# Side-chain swaps in a minibinder against an N-acetyltransferase domain-containing protein

The surface covered by this binder ran from an N-terminal strand of the target, an N-acetyltransferase domain-containing protein, across several helices that mix hydrophobic and charged side chains. All structures and binding outcomes here were computed, not measured.

Target sequence: MNNMKIGIFSDDVEYDLSHFDCGEESLNTFLTAHLKRQHRGKFLRGYVLVASGEKPRVLGYYTLSGSCFEKAYLPSKTQQKRVPYKNVPSVTLGRLAIDKRFQGQGLGELLVTHALKTVYLASFAVGIHGIFVEALNDSAKNFYLKLGFIALQAENENTLFLPTKTIERLFAD

Starting binder, 69 residues: QSKLSVDEKIFKLNKKLQKAFKKHDAMLKKRMEEDKDFDEDEYKVERLKYFIKYFRRHGVFGDKPTEDD

Co-folded model of the target and the binder:
Amino acid sequence: MNNMKIGIFSDDVEYDLSHFDCGEESLNTFLTAHLKRQHRGKFLRGYVLVASGEKPRVLGYYTLSGSCFEKAYLPSKTQQKRVPYKNVPSVTLGRLAIDKRFQGQGLGELLVTHALKTVYLASFAVGIHGIFVEALNDSAKNFYLKLGFIALQAENENTLFLPTKTIERLFAD
Amino acid sequence: QSKLSVDEKIFKLNKKLQKAFKKHDAMLKKRMEEDKDFDEDEYKVERLKYFIKYFRRHGVFGDKPTEDD
């Protein structure tokens, strides 16, 4: 596995972005035009999957931001009653994209599992009840459901959540 | 010629990943059919644990192991 690595986006690295195409123009444009500035501004933390070489080529990326959502989105009254606030403190998985040449090969799972590790570690420093995601479409929703994310009862039917308690089972065991 | 491009090396690596994941997933699904105490929720947790174990073993998470070591 010495040909690929995930790491936090670095302002000091000149990435090769020239051929990145995940099939969604907004996600392509975000990587090339917005990620660096928003990462530097602390509106999000970007993480990149890179191929080794003379200039690291980005194969995929994801972003994390601090966020919250209404506890009414939780699928049961029992879950809602356990939350002592109006809103559930969370982390949003804001964007996740893989270059289309490498899709369907386990790299989406790699990015998500790395994001879960990042949230697990952050939960020792700040209150995080889980990771929140809005899937772009039904295919993405099914991908997250297969990974154990649960559907929330929000107006956006493609809203999903994985509790920190579940994440702890993945990394503490 | 035996030299592979970076892309060809990445494709070979991904193919190895896919084979391992497919084999393990088949094993978990069989266990779910045979073990009454191993339900879909446990299947999903074990599937994620395997992804994490595989990625850690192959050094893809980047840095040193977690502080749980």

The binder's first helix lay against target R57, R101, F102 and Q105. Its second helix crossed target E109, L110, L147, R169 and L170, and the loop that followed reached target I6 and H114.

## Trial 1: L48S

Predicted binding was far weaker with L48S than in the starting design. The leucine, on the second helix, had rested against target L147 and L170, and the variant could not be placed reliably. Serine was probably too small and polar for that hydrophobic patch.

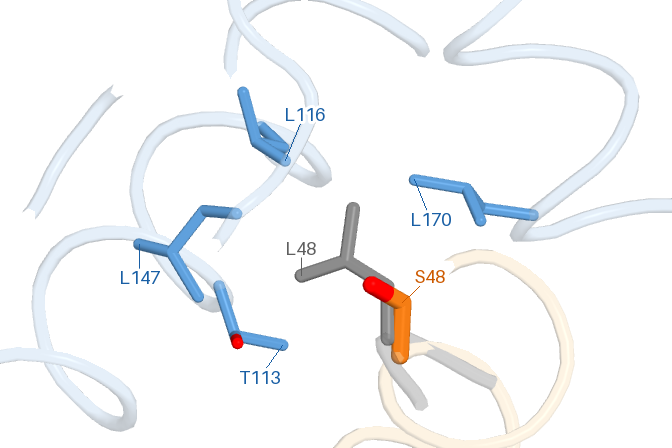
L48S near target T113, L116, L147 and L170, with the old side chain gray, the new one orange and target residues blue. Only one of the repeated predictions is pictured each time, with dashes for its possible hydrogen bonds; the discussion ignores those that don't recur across predictions.

## Trial 2: D7W

D7W was predicted to weaken binding greatly. On the first helix, the aspartate had formed salt bridges with target R57 and R101. Tryptophan is bulky and cannot balance their charge, which may explain why no dependable binding mode emerged.

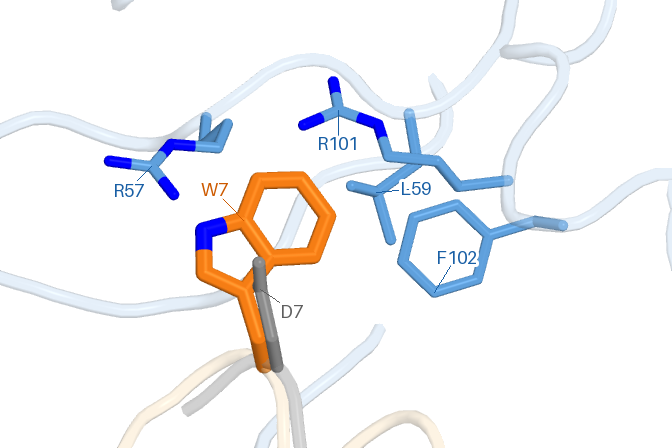
D7W beside target R57, L59, R101 and F102.

## Trial 3: F55Y

F55Y was computed to be favorable, and the variant became the current lead. On the second helix, phenylalanine had touched target E109 and L110. Tyrosine kept the L110 contact and hydrogen-bonded to the backbone of target G106.

Elsewhere, binder D7 gained contact with target F102 and binder I10 with target N3 and M4, while binder F51 lost target L147. The benefit may have come from closer seating of the first helix as much as from the new hydrogen bond.

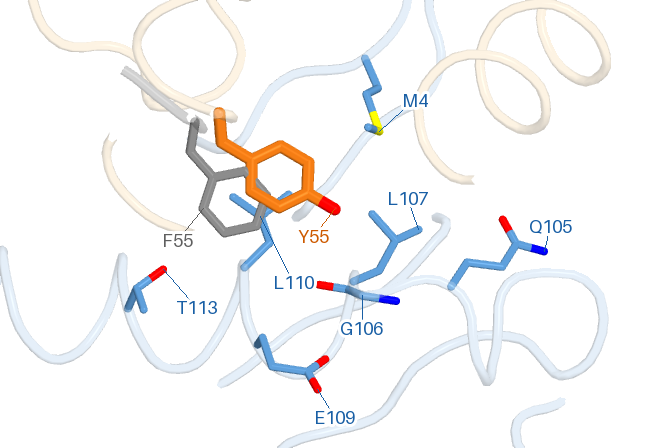
F55Y among target M4, G106, E109 and L110.

## Trial 4: I10R+F51W

Compared with the current lead, I10R+F51W was expected to hurt severely. Binder I10 had nestled among target N3, M4, A51 and F102, and binder F51 had leaned on target E109. The variant's position was uncertain. A charge in the largely nonpolar niche of I10 was a plausible cause, but the larger ring at 51 could also have contributed.

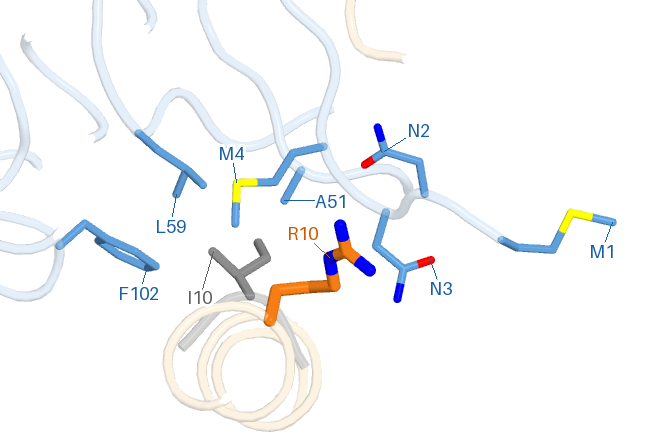
I10R with target N3, M4, A51 and F102.

## Trial 5: E42D

E42D left predicted binding about the same and was not kept. The shorter acid on the second helix still paired with target R169, suggesting that this salt bridge tolerated either length. Binder Y55 lost its hydrogen bond to target G106 at no evident cost.

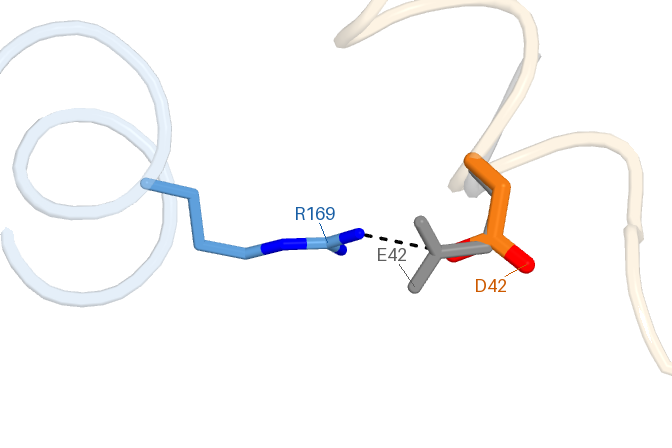
E42D next to target R169.

## Trial 6: D7F

D7F was computed to be highly unfavorable. Aspartate had bridged target R57 and R101 while touching target F102, whereas phenylalanine yielded no trustworthy complex. Two aromatic replacements had now fared alike, so charge pairing seemed to matter more here than added hydrophobic surface, although bulk may also have interfered.

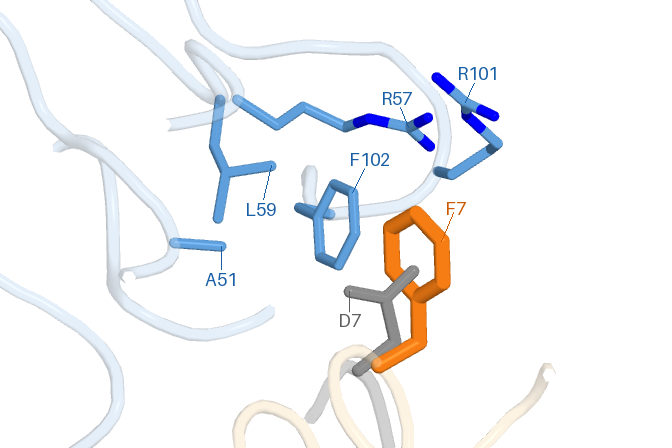
D7F near target R57, R101 and F102.

## Trial 7: N14F

With N14F, predicted binding became much weaker. This first-helix asparagine had hydrogen-bonded to target Q105 and lain against both it and target L107. The variant found no convincing fit, perhaps because a phenyl ring needs more room and cannot replace the amide's hydrogen bond.

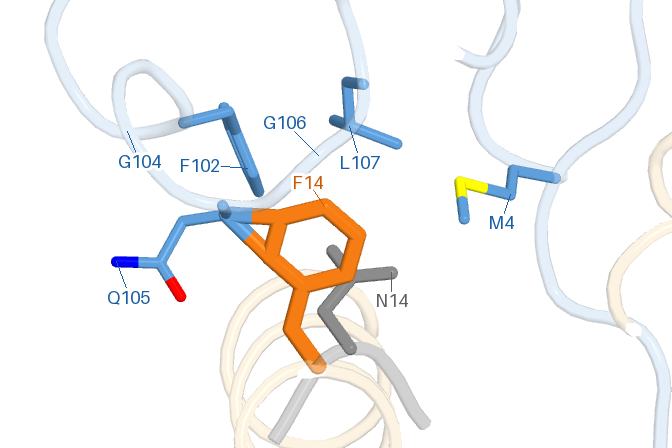
N14F alongside target F102, Q105 and L107.

## Trial 8: L48K+Y55K

The pair L48K+Y55K was predicted to weaken binding sharply. Binder L48 had covered target L147 and L170, and binder Y55 had met target L110 and the backbone of G106. With two lysines, the binder could not be located with confidence. Both swaps put charge where target leucines had been covered, a likely penalty, but their effects could not be separated.

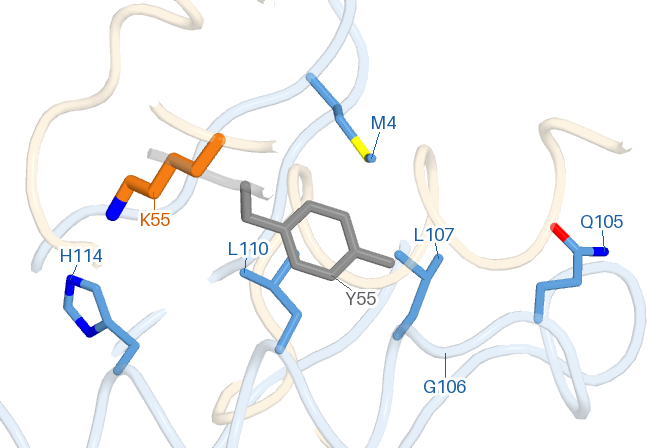
Y55K, with the variant laid onto the earlier design's pose, near target M4, G106 and L110.

## Trial 9: R47W

R47W was computed to be roughly neutral, so the current lead stood. The second-helix arginine had donated a hydrogen bond to the backbone of target K146, while tryptophan only grazed target E109 and L147. Binder F51 picked up target L110 and T113, and binder Y55 lost its bond to target G106. These changes may have offset one another.

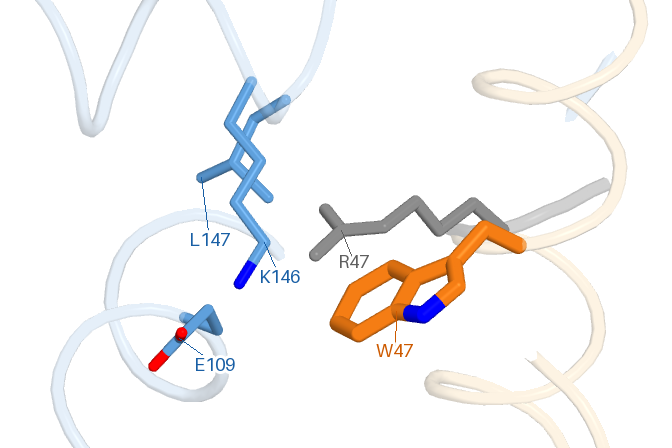
R47W beside target E109, K146 and L147.

## Trial 10: V45Y

Predicted binding hardly changed with V45Y, which was not carried forward. Like valine, tyrosine lay against target R169, and it added a hydrogen bond to that residue's backbone and contact with target L170. Other second-helix residues gained packing too, but binder K49 left target L170 and binder V60 lost its backbone bond to target I6. The larger ring apparently fitted at a price elsewhere.

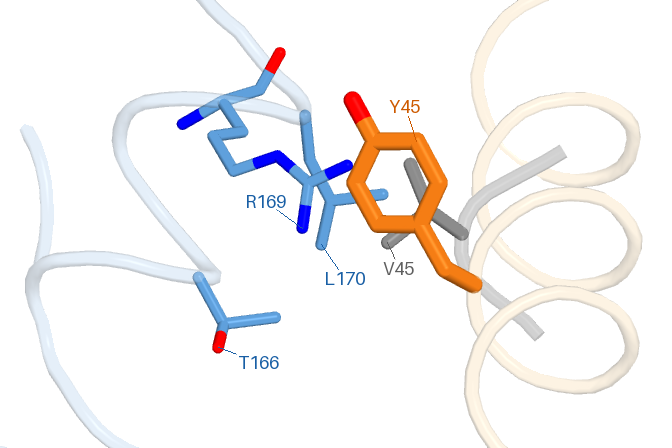
V45Y with target T166, R169 and L170.

## Trial 11: K9M+K49N

K9M+K49N was expected to hurt a great deal. Binder K9 had touched target N3, binder K49 had rested on target L170, and no reliable arrangement emerged without them. Asparagine lacks the long carbon chain that lysine can lay against a leucine, but these modest contacts did not clearly explain so large a loss or identify the swap responsible.

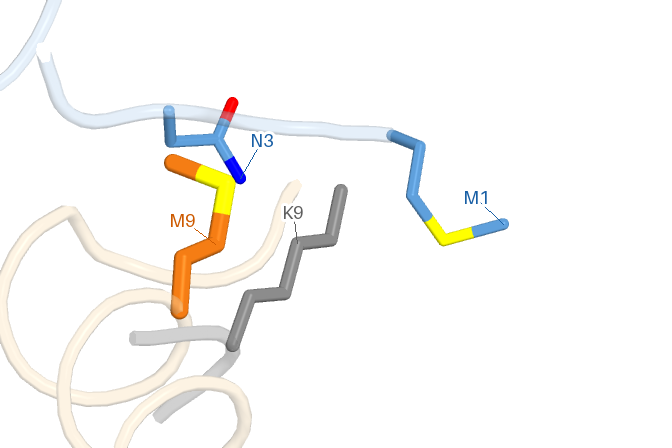
K9M near target M1 and N3.

## Trial 12: I10N+G62T

I10N+G62T was computed to be strongly unfavorable. Binder I10 had filled the niche by target M4, A51 and F102, while G62 in the binder's loop only brushed target I6. The variant's placement was unresolved. As in trial 4, a polar residue at 10 was suspect, though replacing a flexible glycine could also have strained the loop.

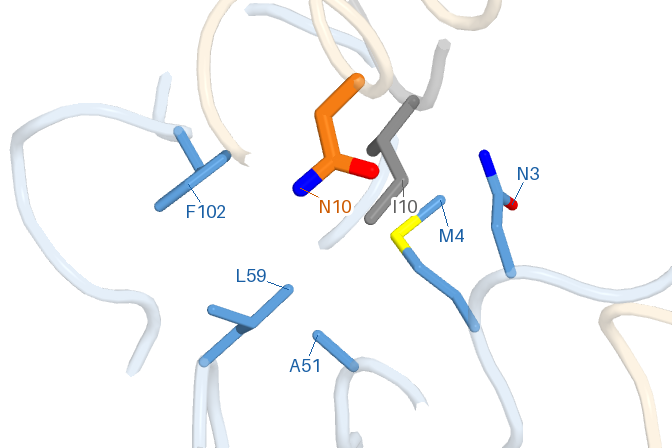
I10N among target N3, M4, A51 and F102.

## Trial 13: Y54K+T66I

Y54K+T66I was predicted to strengthen binding, and both swaps joined F55Y in the current lead. Neither position 54 on the second helix nor 66 in the loop made consistent target contact, before or after.

Instead, binder R47 gained a salt bridge with target E109, and binder F51 settled against target L110 and T113. Binder K44 lost contact with target G148, and binder Y55 lost its bond to target G106. The benefit was presumably indirect and could not be assigned to either swap.

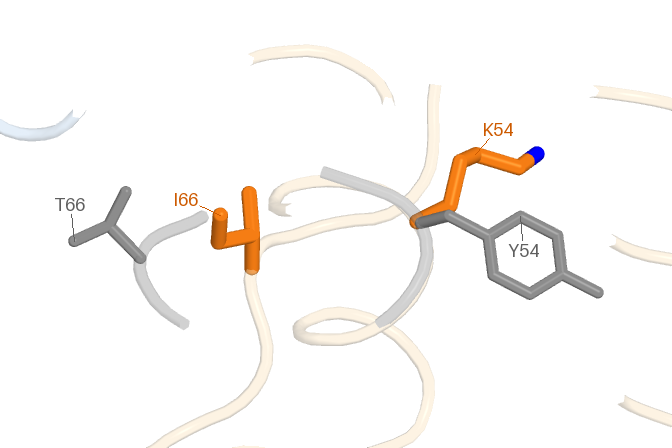
Y54K+T66I, with no target residue close enough to be drawn.

## Trial 14: F51R

F51R made little difference to predicted binding and was not retained. Phenylalanine had spanned target E109, L110 and T113, whereas arginine formed a salt bridge with E109. Binder V60 also lost its packing against target I6. Charge pairing seemingly made up for the lost nonpolar contact.

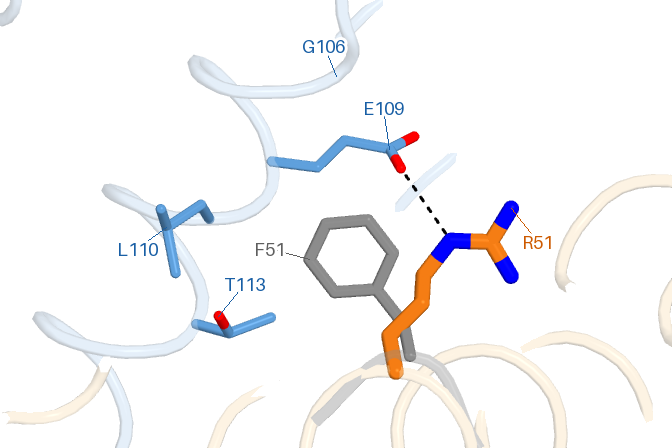
F51R beside target E109, L110 and T113.

## Trial 15: V45A

V45A was expected to hurt. Valine had pressed against target R169, but alanine merely skimmed target L170. Binder E42 lost its salt bridge to target R169, and binder I52 lost target L170. Since tyrosine had been tolerated, position 45 appeared to need enough bulk to reach the arginine and support nearby contacts.

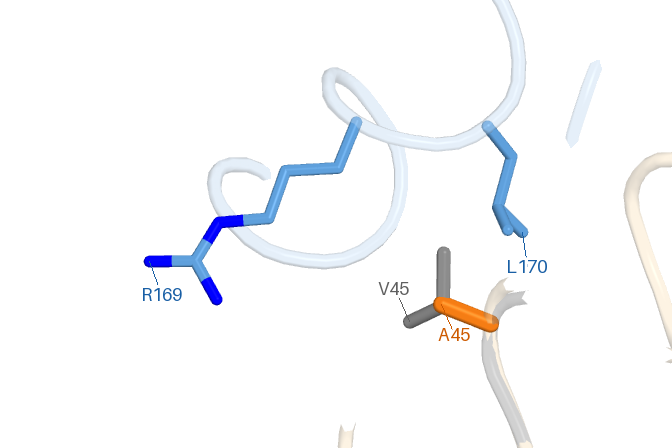
V45A next to target R169 and L170.

## Trial 16: F11M+F61A

Predicted binding was weaker with F11M+F61A. On the first helix, methionine kept contact with target F102 and exchanged target Q105 for R101. In the loop, F61 had covered target L110, T113, H114 and K117, while alanine offered only a backbone hydrogen bond to H114.

Binder V60 also lost target L110, and binder R47 lost its salt bridge to target E109. Removing the loop's ring looked the likelier cause, though neither swap was tried alone.

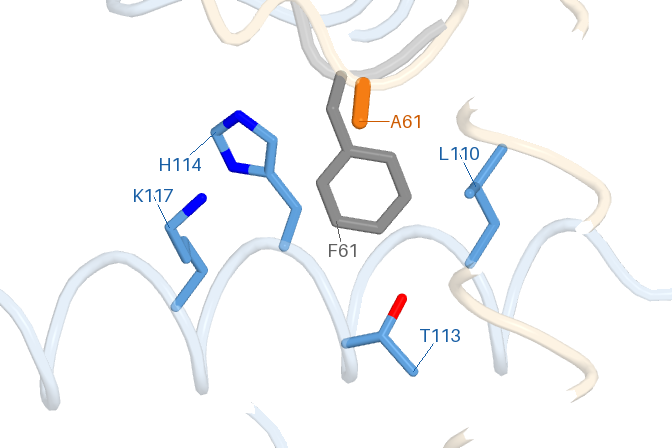
F61A with target L110, T113, H114 and K117.

## Trial 17: V60Q

V60Q was computed to be unfavorable. The loop valine had sat among target M4, I6 and L110, with a backbone-to-backbone hydrogen bond to I6. Glutamine still touched M4 and L110 and bonded to the M4 backbone, but gave up both I6 interactions. A compact nonpolar side chain probably held the loop against this strand better.

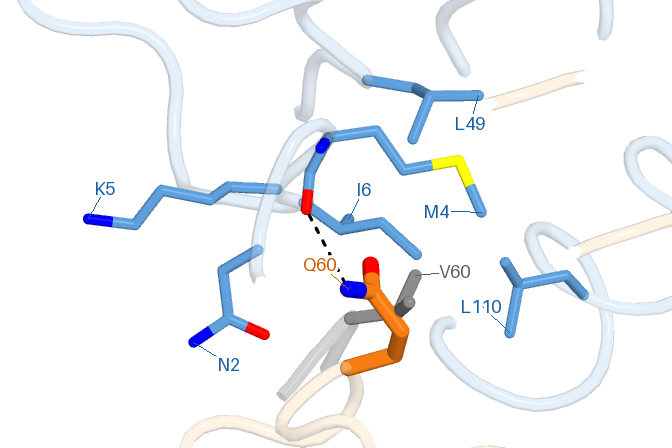
V60Q near target M4, K5, I6 and L110.

## Trial 18: V6T+L48A

V6T+L48A was predicted to weaken binding. At binder position 6, threonine made the same glancing contacts as valine with target N3, A51 and S52. Alanine at 48 kept target L170 but no longer reached L147. Binder K49 and I52 lost target L170, although binder V45 gained it, and binder K44 lost its bond to the target L145 backbone. Together with L48S, this pointed to the missing leucine as the probable cause.

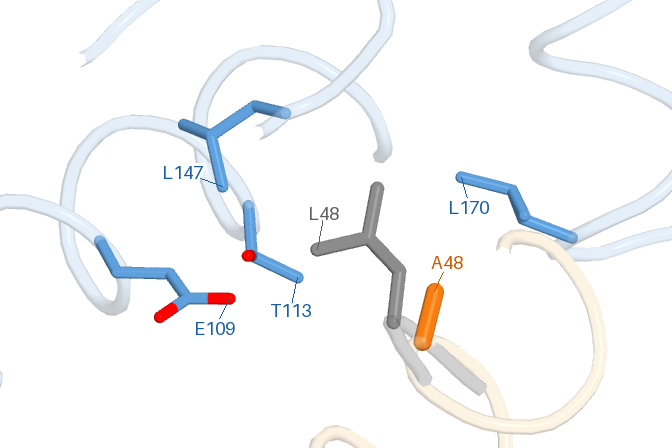
L48A among target E109, T113, L147 and L170.

## The resulting design and what this target wants

The best design carried Y54K+F55Y+T66I. Its predicted binding was far stronger than that of the starting binder, and its interface was modelled with confidence.

Final binder: QSKLSVDEKIFKLNKKLQKAFKKHDAMLKKRMEEDKDFDEDEYKVERLKYFIKKYRRHGVFGDKPIEDD

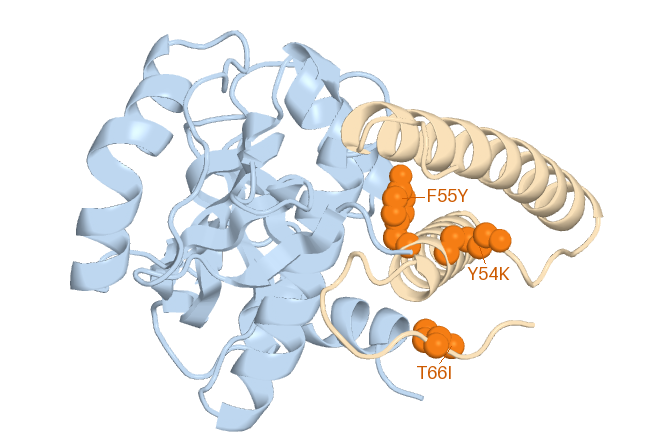
The whole final complex, with the target pale blue, the binder pale orange and the side chains from Y54K+F55Y+T66I as orange spheres.

On the binder's first helix, the predictions favored an acid at 7 facing target R57 and R101, and a small hydrogen-bonding residue at 14 beside target Q105. Paired swaps also suggested keeping a hydrophobic residue at 10.

On the second helix, they favored leucine at 48 against target L147 and L170, something larger than alanine at 45, and tyrosine over phenylalanine at 55, although its hydrogen bond did not persist. Positions 42, 47 and 51 each tolerated a replacement, and K54 with the loop's I66 was expected to help without steady target contact.

In the loop, they favored valine at 60 against the target strand and, less certainly, an aromatic ring at 61. The changes to avoid, by these predictions, were aromatics at the polar anchors 7 and 14, and polar or undersized side chains where the binder covered the target's hydrophobic patches.